The target is shikimate kinase from Flavobacteriaceae.

Target sequence: MKIVLIGYMGSGKSSVGNKLAEVLKIPFKDMDAEIEKNEGISISKIFSEKGEIYFRKVENRVLKKILTQSEAFVLATGGGTPCYGDSMDFILEQDDVVTVYLKTPLEVLTMRLFSEKENRPLLTHLKTEEDLNDFIRKHLFERGFYYNQSEMIIDVGSEKIVKTVEKILLKLF

Starting nanobody, numbered sequentially along the chain: QVQLVESGGGLVQVGGSLRLSCVVSGSIFSTSNMGWYRQAPGKRREMVADIDSEGYTYYAGSVKGRFTISRDNAKKTSYLQMNNVKPEDTGVYYCRLANVPSYWGQGTQVTVSS

Computed backbone of the complex, before any changes:
Amino acid sequence: MKIVLIGYMGSGKSSVGNKLAEVLKIPFKDMDAEIEKNEGISISKIFSEKGEIYFRKVENRVLKKILTQSEAFVLATGGGTPCYGDSMDFILEQDDVVTVYLKTPLEVLTMRLFSEKENRPLLTHLKTEEDLNDFIRKHLFERGFYYNQSEMIIDVGSEKIVKTVEKILLKLF
Amino acid sequence: QVQLVESGGGLVQVGGSLRLSCVVSGSIFSTSNMGWYRQAPGKRREMVADIDSEGYTYYAGSVKGRFTISRDNAKKTSYLQMNNVKPEDTGVYYCRLANVPSYWGQGTQVTVSS
């Protein structure tokens, strides 16, 4: 069984994914790390040197390479991974894959992402939390079409990671 | 509308070969990803092979090295070459054209006999 975590940036896919993989005693995989490993350069370099169209093609290919492996694992996807090409459709058609959407409230996403900017010297020039909230709302509205196709939807609040992992385990078994 | 028609199924002996074809109409084939899936009695449909519009291929572990997916964009056709077939390859084989949701053919029966 492969478990594919889906959700917006700041939803906790990596944290939840690591803990879930630990409890299940299976490997954890991260899409961004797998893409960088495949390309030999960072995500930011891929975008700046080769562009977004190229990045989305590589993302789709790496996704398919990972999902056609025989072993079990937990995969944390990027926020955009399910939203391009045939990626979401391909994920949903794999008989050994369970998709889990970590549905995090807009307010929680805004707070998490804004607090990360406050901890960086260069972020003091950024606009208000309201501006970030408006951006996330619009972006999440567009991406929700893909995220809501997930087989399992887990409502995530500000609770601890262990609680979210328990919710997932209860629905899996 | 989009139609997918599989052909080439039938009876094949263990260790033998069979070639499946899927002809697509009503779509822009050359930019679409294609796949083959199979379903044995009492089991879920499973992925066998996938080919993207640029020719990259992906295989289920159970068929890797024995099956080959290919495409002919001029004929709007996807092929599945099945070599060294095993009893566990028995099932209905479905052609997939990538979309949201995917388009599927009616299926073609493959039966592997000893």
């Amino acid at each position: 069984m492969k478990i594919v975590l889906i959700g917006y940036m700041g939803s906790g896919k990596s944290s939840v994914g690591n803990k879930l993989a630990e409890v299940l005693k299976i490997p954890f995989k991260d899409m961004d790390a797998e893409i960088e490993k495949n390309e030999g350069i960072s995500i930011s370099k891929i975008f700046s040197e080769k562009g977004e169209i190229y990045f989305r093609k590589v993302e789709n290919r790496v996704l398919k390479k990972i999902l056609t492996q025989s072993e079990a694992f937990v995969l944390a996807t990027g926020g955009g991974t399910p939203c391009y090409g045939d990626s979401m459709d391909f994920i949903l058609e794999q008989d050994d894959v369970v998709t889990v959407y970590l549905k995090t409230p807009l307010e929680v996403l805004t707070m998490r992402l804004f607090s990360e900017k406050e901890n960086r010297p260069l972020l003091t020039h950024l606009k208000t939390e309201e501006d970030l909230n408006d951006f996330i709302r619009k972006h999440l509205f567009e991406r929700g079409f893909y995220y809501n196709q997930s087989e399992m939807i887990i409502d995530v609040g500000s609770e601890k990671i262990v609680k979210t992992v328990e919710k997932i385990l209860l629905k899996l078994f | 509308q989009v139609q997918l028609v599989e052909s080439g199924g039938g009876l094949v002996q263990v260790g033998g070969s069979l070639r499946l074809s899927c002809v697509v109409s009503g779509s822009i084939f050359s930019t679409s990803n294609m796949g083959w899936y199979r379903q044995a009695p009492g089991k879920r449909r499973e992925m066998v092979a996938d080919i993207d519009s640029e020719g990259y291929t992906y295989y289920a572990g159970s068929v890797k090295g024995r099956f080959t997916i290919s495409r002919d964009n001029a004929k709007k056709t996807s092929y599945l070459q099945m070599n060294n077939v095993k009893p566990e390859d028995t099932g209905v084989y479905y052609c997939r054209l990538a979309n949201v949701p995917s388009y599927w053919g009616q299926g073609t029966q493959v039966t592997v006999s000893s």

All structures here are computer models, and every effect on binding is predicted from them, not measured.

In trial 1, the binder's N33, in CDR1, hydrogen-bonds to the target's D86 and rests against it. What does N33Y do?

Prediction: The swap is expected to hurt badly, and the starting design remains the parent sequence, the best so far. The variant cannot be placed reliably on the target. A bulky ring probably cannot reproduce the close polar contact of a small amide.

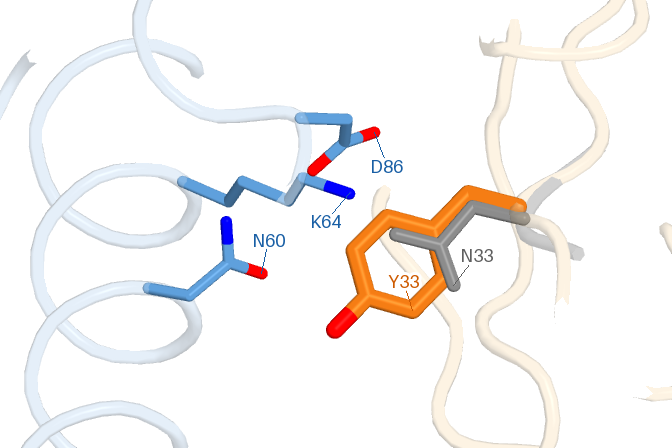
N33Y overlaid on the parent's pose near target N60, K64 and D86, with the old side chain gray, the new one orange and target residues blue. The close-ups each come from a single predicted structure, whose polar contacts are dashed; only those that persist from model to model count as bonds in the text.

Trial 2 turns to D50 in CDR2, which lies against the target's K64 and F90 and forms a salt bridge with K64, close to the like-charged D86. How does D50W fare?

Prediction: Expect it to hurt severely. No dependable binding mode emerges. Tryptophan removes the charge that pairs with K64 and is likely too large for the space.

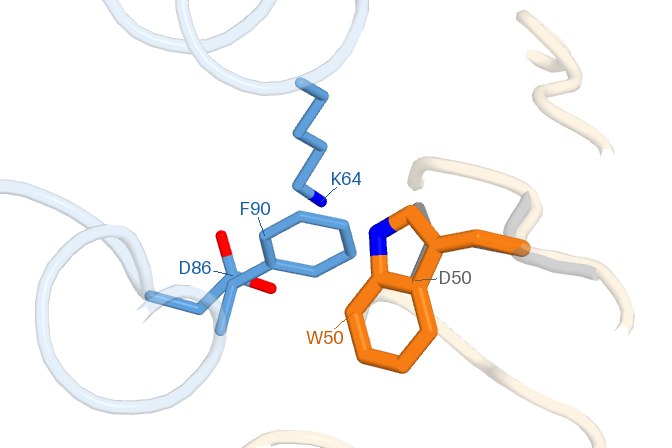
D50W overlaid on the parent's pose, with target K64, D86 and F90.

In trial 3, Y58 in CDR2 lies along the target's helical residues R61, K64 and K65. What happens when Y58F removes its hydroxyl?

Prediction: This is expected to help, and Y58F enters the parent sequence. F58 touches the same residues, so the contacts alone do not explain the gain. The ring may suit the hydrocarbon stems of arginine and lysine, while the hydroxyl costs energy to strip of water.

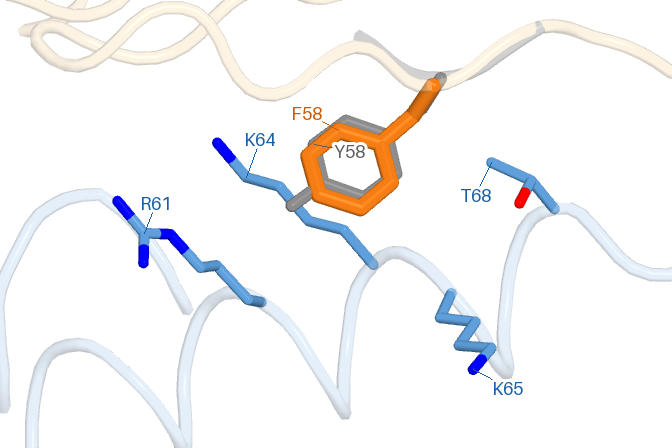
Y58F beside target R61, K64, K65 and T68.

Trial 4 returns to the binder's D50, paired with the target's K64 and touching F90. What about D50E, which keeps the charge and adds a carbon?

Prediction: The longer acid is expected to hurt greatly, and its placement on the target is uncertain. Together with D50W, this suggests a tight site where the short reach of aspartate matters.

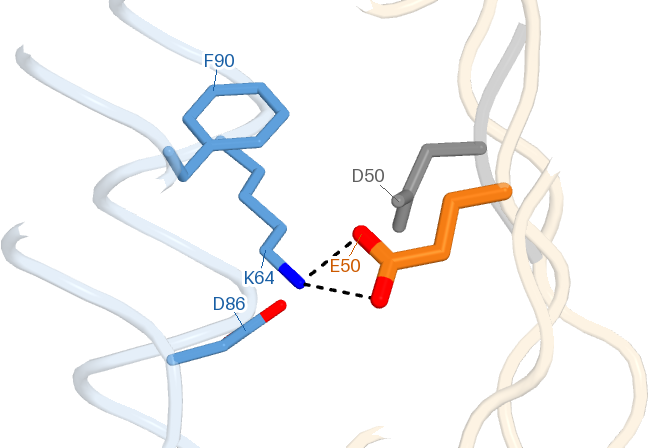
D50E among target K64, D86 and F90.

In trial 5, E54 in CDR2 forms salt bridges with the target's K57 and R61. What follows from E54Y?

Prediction: It should hurt a great deal. The modelling settles on no trustworthy complex. Tyrosine can lie against basic side chains, but it presumably cannot replace a negative charge shared between them.

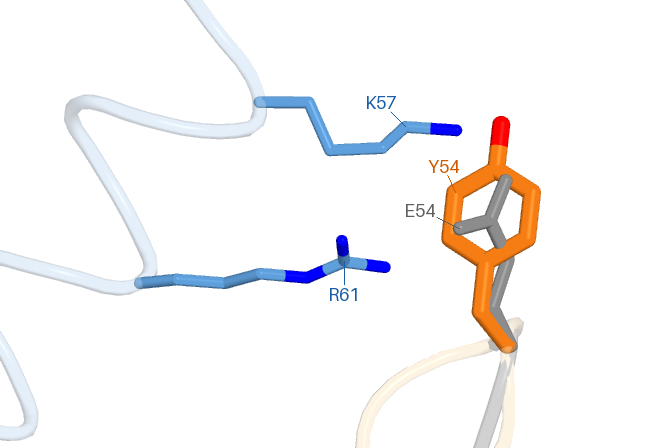
E54Y overlaid on the parent's pose, with target K57 and R61.

Trial 6 revisits the binder's N33 and its hydrogen bond to the target's D86. How does the small, polar threonine of N33T do?

Prediction: This swap is expected to hurt heavily, leaving no convincing fit. Threonine can donate a hydrogen bond, but it is branched and has less reach. With both a larger and a similarly sized replacement faring poorly, the geometry of the amide seems important.

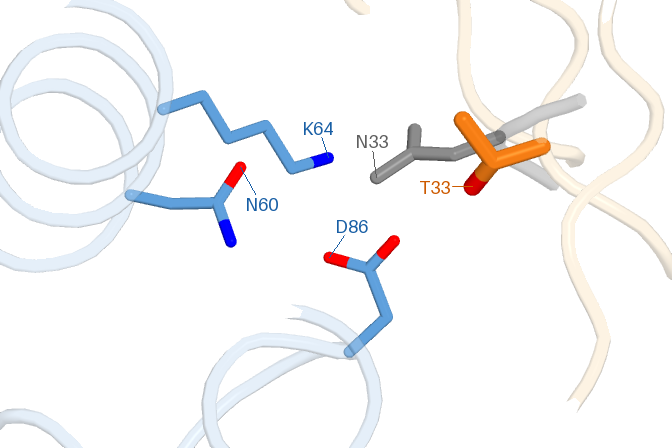
N33T near target N60, K64 and D86.

In trial 7, Y59 in CDR2 only grazes the target's T68. What is the effect of Y59K?

Prediction: In this parent sequence, it is expected to hurt sharply. The variant has no reliable docked position, and so faint a contact does not explain why.

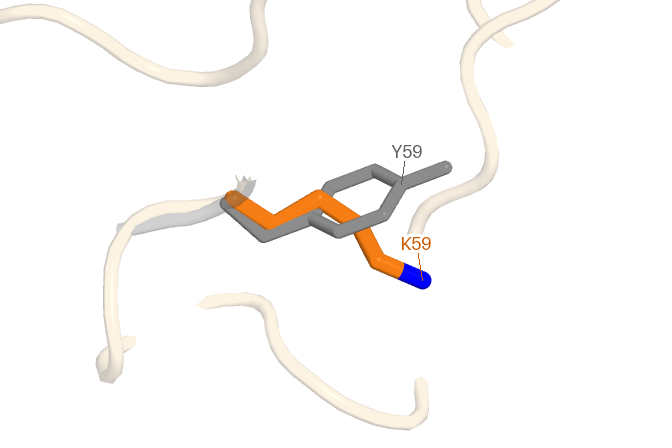
Y59K overlaid on the parent's pose, with no target residue near enough to draw.

Trial 8 takes the binder's F58, resting on the target's R61, K64 and K65. Where does F58L, a hydrophobic side chain without a ring, lead?

Prediction: Leucine is expected to hurt considerably, and the arrangement of the complex becomes doubtful. Hydrophobicity alone appears insufficient. A flat aromatic face probably covers these long side chains better and may also attract their positive charges.

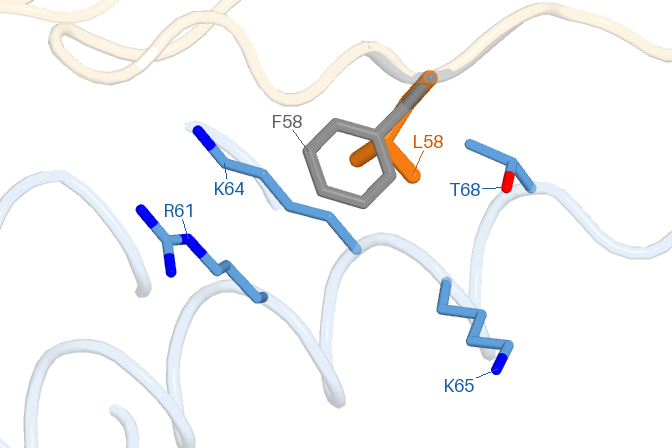
F58L overlaid on the parent's pose, with target R61, K64, K65 and T68.

In trial 9, V100 in CDR3 touches the target's F145. What does V100P bring?

Prediction: The swap is expected to help greatly, and the parent sequence now carries Y58F and V100P. P100 sits against the target's loop residues G85 and D86 instead of F145. Other contacts shift too: the binder's R96 moves its salt bridge from the target's D89 to E93 and lies against that residue, while the binder's S102 moves its hydrogen bond the same way. The binder's R45 loses its salt bridge to E93. Proline restricts the backbone, so it may hold CDR3 in a shape that suits this surface.

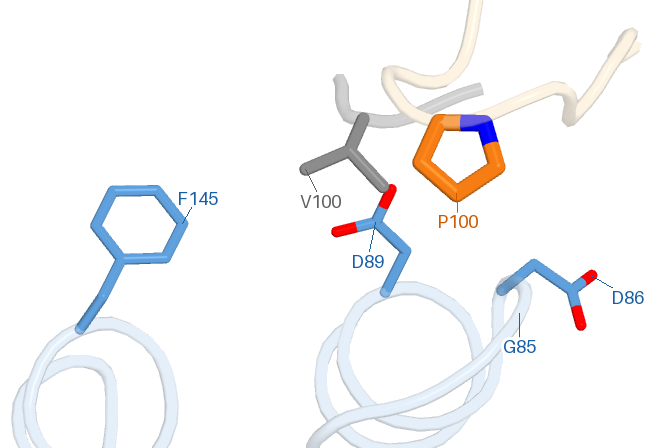
V100P with target G85, D86, D89 and F145.

In trial 10, S102 in CDR3 hydrogen-bonds to the target's E93. What comes of adding a methyl group with S102T?

Prediction: It is expected to help, and S102T joins the parent sequence. T102 hydrogen-bonds to the target's D89 instead, and the binder's P100 loses contact with D86 while staying on G85. The branched side chain may steady the hydroxyl, though an exchange of partners does not clearly explain the gain.

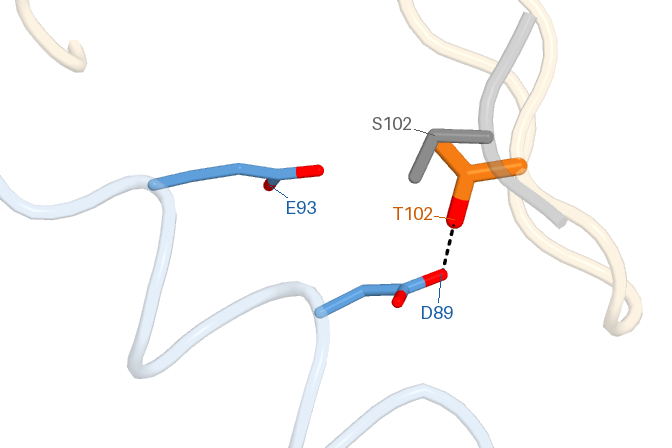
S102T with target D89 and E93.

Trial 11 moves to Y56 in CDR2, which leans on the target's R61. How does Y56N compare?

Prediction: Asparagine is expected to hurt. N56 still touches R61, but the binder's D52 loses its salt bridge with that arginine. The ring may have helped hold R61 where the acid could reach it.

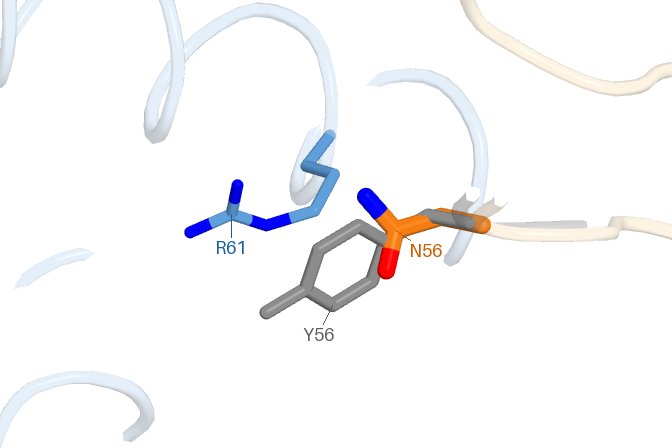
Y56N beside target R61.

Trial 12 goes back to the binder's Y59, at the fringe of the target's T68. What does Y59I change?

Prediction: Little or no difference is expected, so the parent sequence keeps tyrosine. I59 also just brushes T68, and neither side chain seems to contribute much directly.

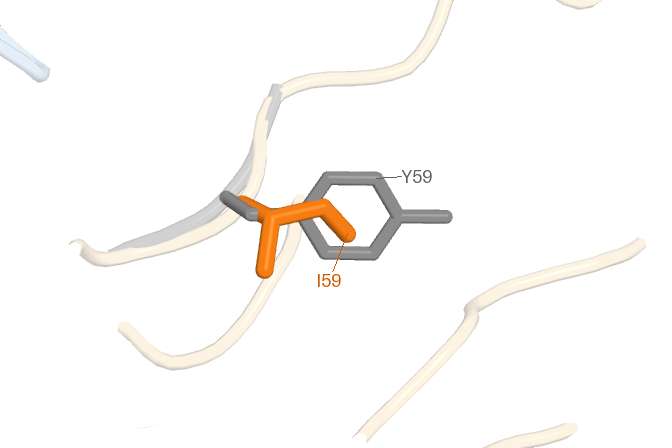
Y59I, with no target residue within drawing range.

In trial 13, the binder's Y59 still skims the target's T68. What does Y59K do now that the parent sequence includes V100P and S102T?

Prediction: This time the swap is expected to be about neutral, and it is not kept. K59 makes the same marginal contact. The contrast with trial 7 may mean that the improved CDR3 makes the complex more tolerant, or that the earlier result reflected uncertainty in the modelling.

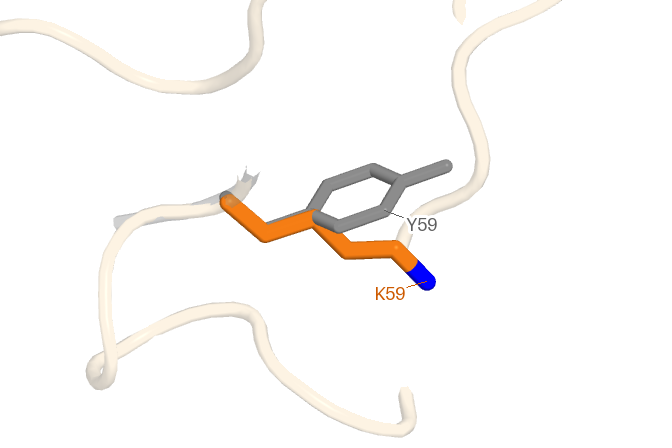
Y59K, with no target residue close enough to show.

In trial 14, R96 in CDR3 forms salt bridges with the target's D86 and E93, lies against E93, and sits near the like-charged K64. What is the result of R96K?

Prediction: It should neither help nor hurt appreciably, and arginine stays. Of those contacts, K96 retains only the salt bridge to E93, while the binder's M47 gains contact with the target's Q94. A positive charge may be the main need here, with the lost D86 bridge perhaps offset by less repulsion from K64.

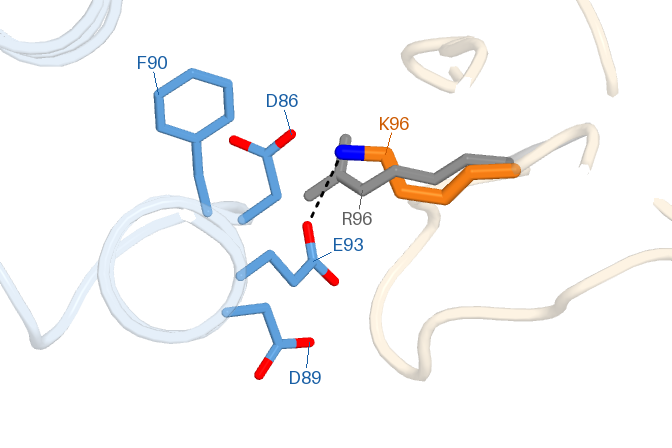
R96K among target D86, D89, F90 and E93.

Trial 15 looks again at the binder's Y56, set against the target's R61. What happens with Y56F?

Prediction: Essentially no change is expected, and the parent sequence stands. F56 keeps the contact with R61. Read alongside Y56N, this suggests that the ring matters and the hydroxyl is optional.

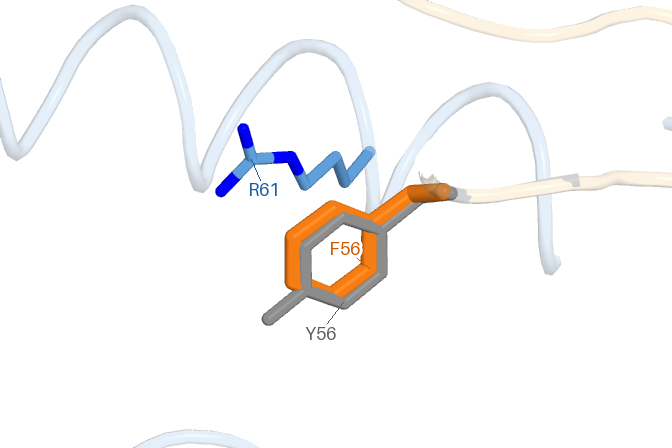
Y56F beside target R61.

In trial 16, the binder's F58 covers the target's R61, K64 and K65. How does the polar amide of F58Q fare?

Prediction: The swap is expected to hurt substantially, with no credible bound arrangement. Glutamine, like leucine, lacks the broad ring of tyrosine and phenylalanine, which strengthens the case for an aromatic side chain here.

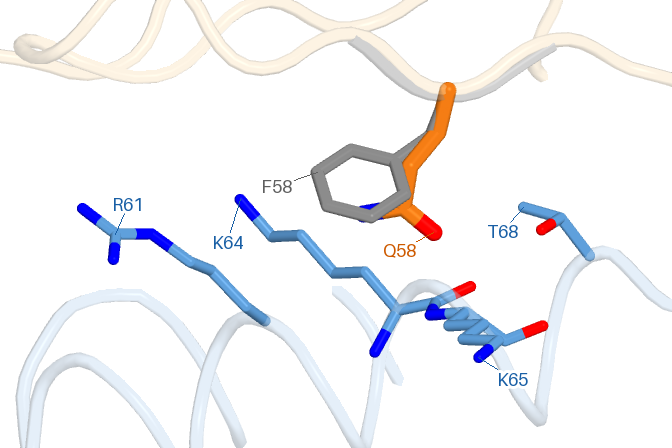
F58Q overlaid on the parent's pose, with target R61, K64, K65 and T68.

Trial 17 takes the binder's R96, which bridges the target's D86 and E93 close to K64. What does R96F do?

Prediction: Phenylalanine is expected to hurt markedly. The variant finds no well-defined seat on the target. Since lysine was tolerated, the likely cause is the replacement of a flexible, positive side chain with a rigid, neutral ring among acidic residues.

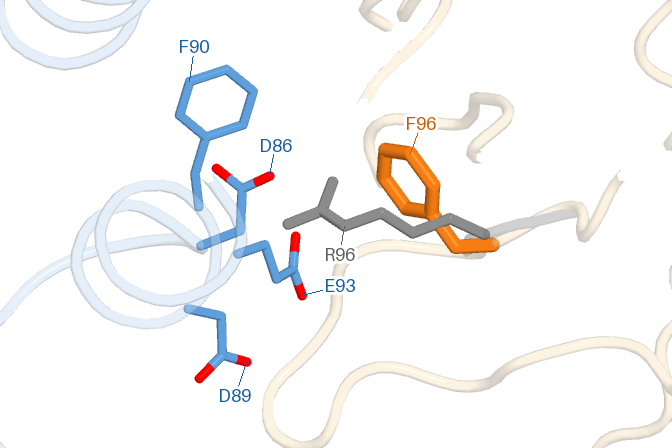
R96F overlaid on the parent's pose, with target D86, D89, F90 and E93.

The best design overall is the parent sequence from trial 10, carrying Y58F, V100P and S102T. It is predicted to bind far better than the starting nanobody, and its interface is modelled with confidence.

Final sequence: QVQLVESGGGLVQVGGSLRLSCVVSGSIFSTSNMGWYRQAPGKRREMVADIDSEGYTFYAGSVKGRFTISRDNAKKTSYLQMNNVKPEDTGVYYCRLANPPTYWGQGTQVTVSS

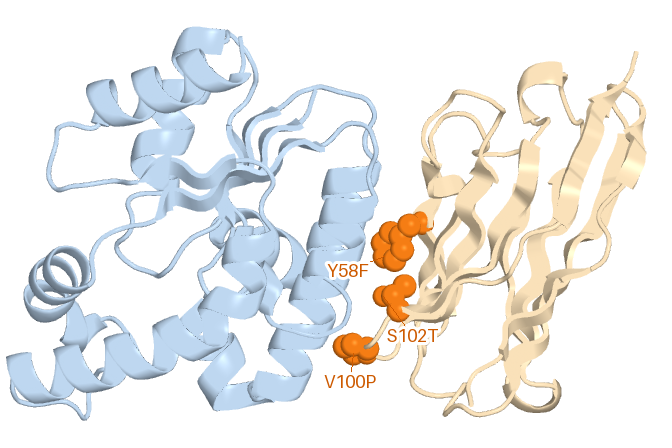
The whole final complex, with the target pale blue, the binder pale orange and the side chains that differ from the start as orange spheres.

So what does this target want from a binder? Along its basic helical face of K57, R61, K64 and K65, the predictions favor acids and aromatic rings in CDR2. That means a short aspartate at binder position 50, the salt bridges of D52 and E54, either tyrosine or phenylalanine at 56, and preferably phenylalanine at 58.

At the target's acidic D86, D89 and E93, they favor asparagine at binder position 33, arginine or lysine at 96, and threonine at 102, with proline at 100 against the target's G85. The binder's framework residues Y37, R44, M47 and W104 add contacts around the target's T68, F90 and E93 to D95, though none was varied. Position 59 appears to offer little.

The predictions argue against lengthening or enlarging D50, replacing the amide of N33, trading the charge at 54 or 96 for a ring, and giving up the rings at 56 and 58.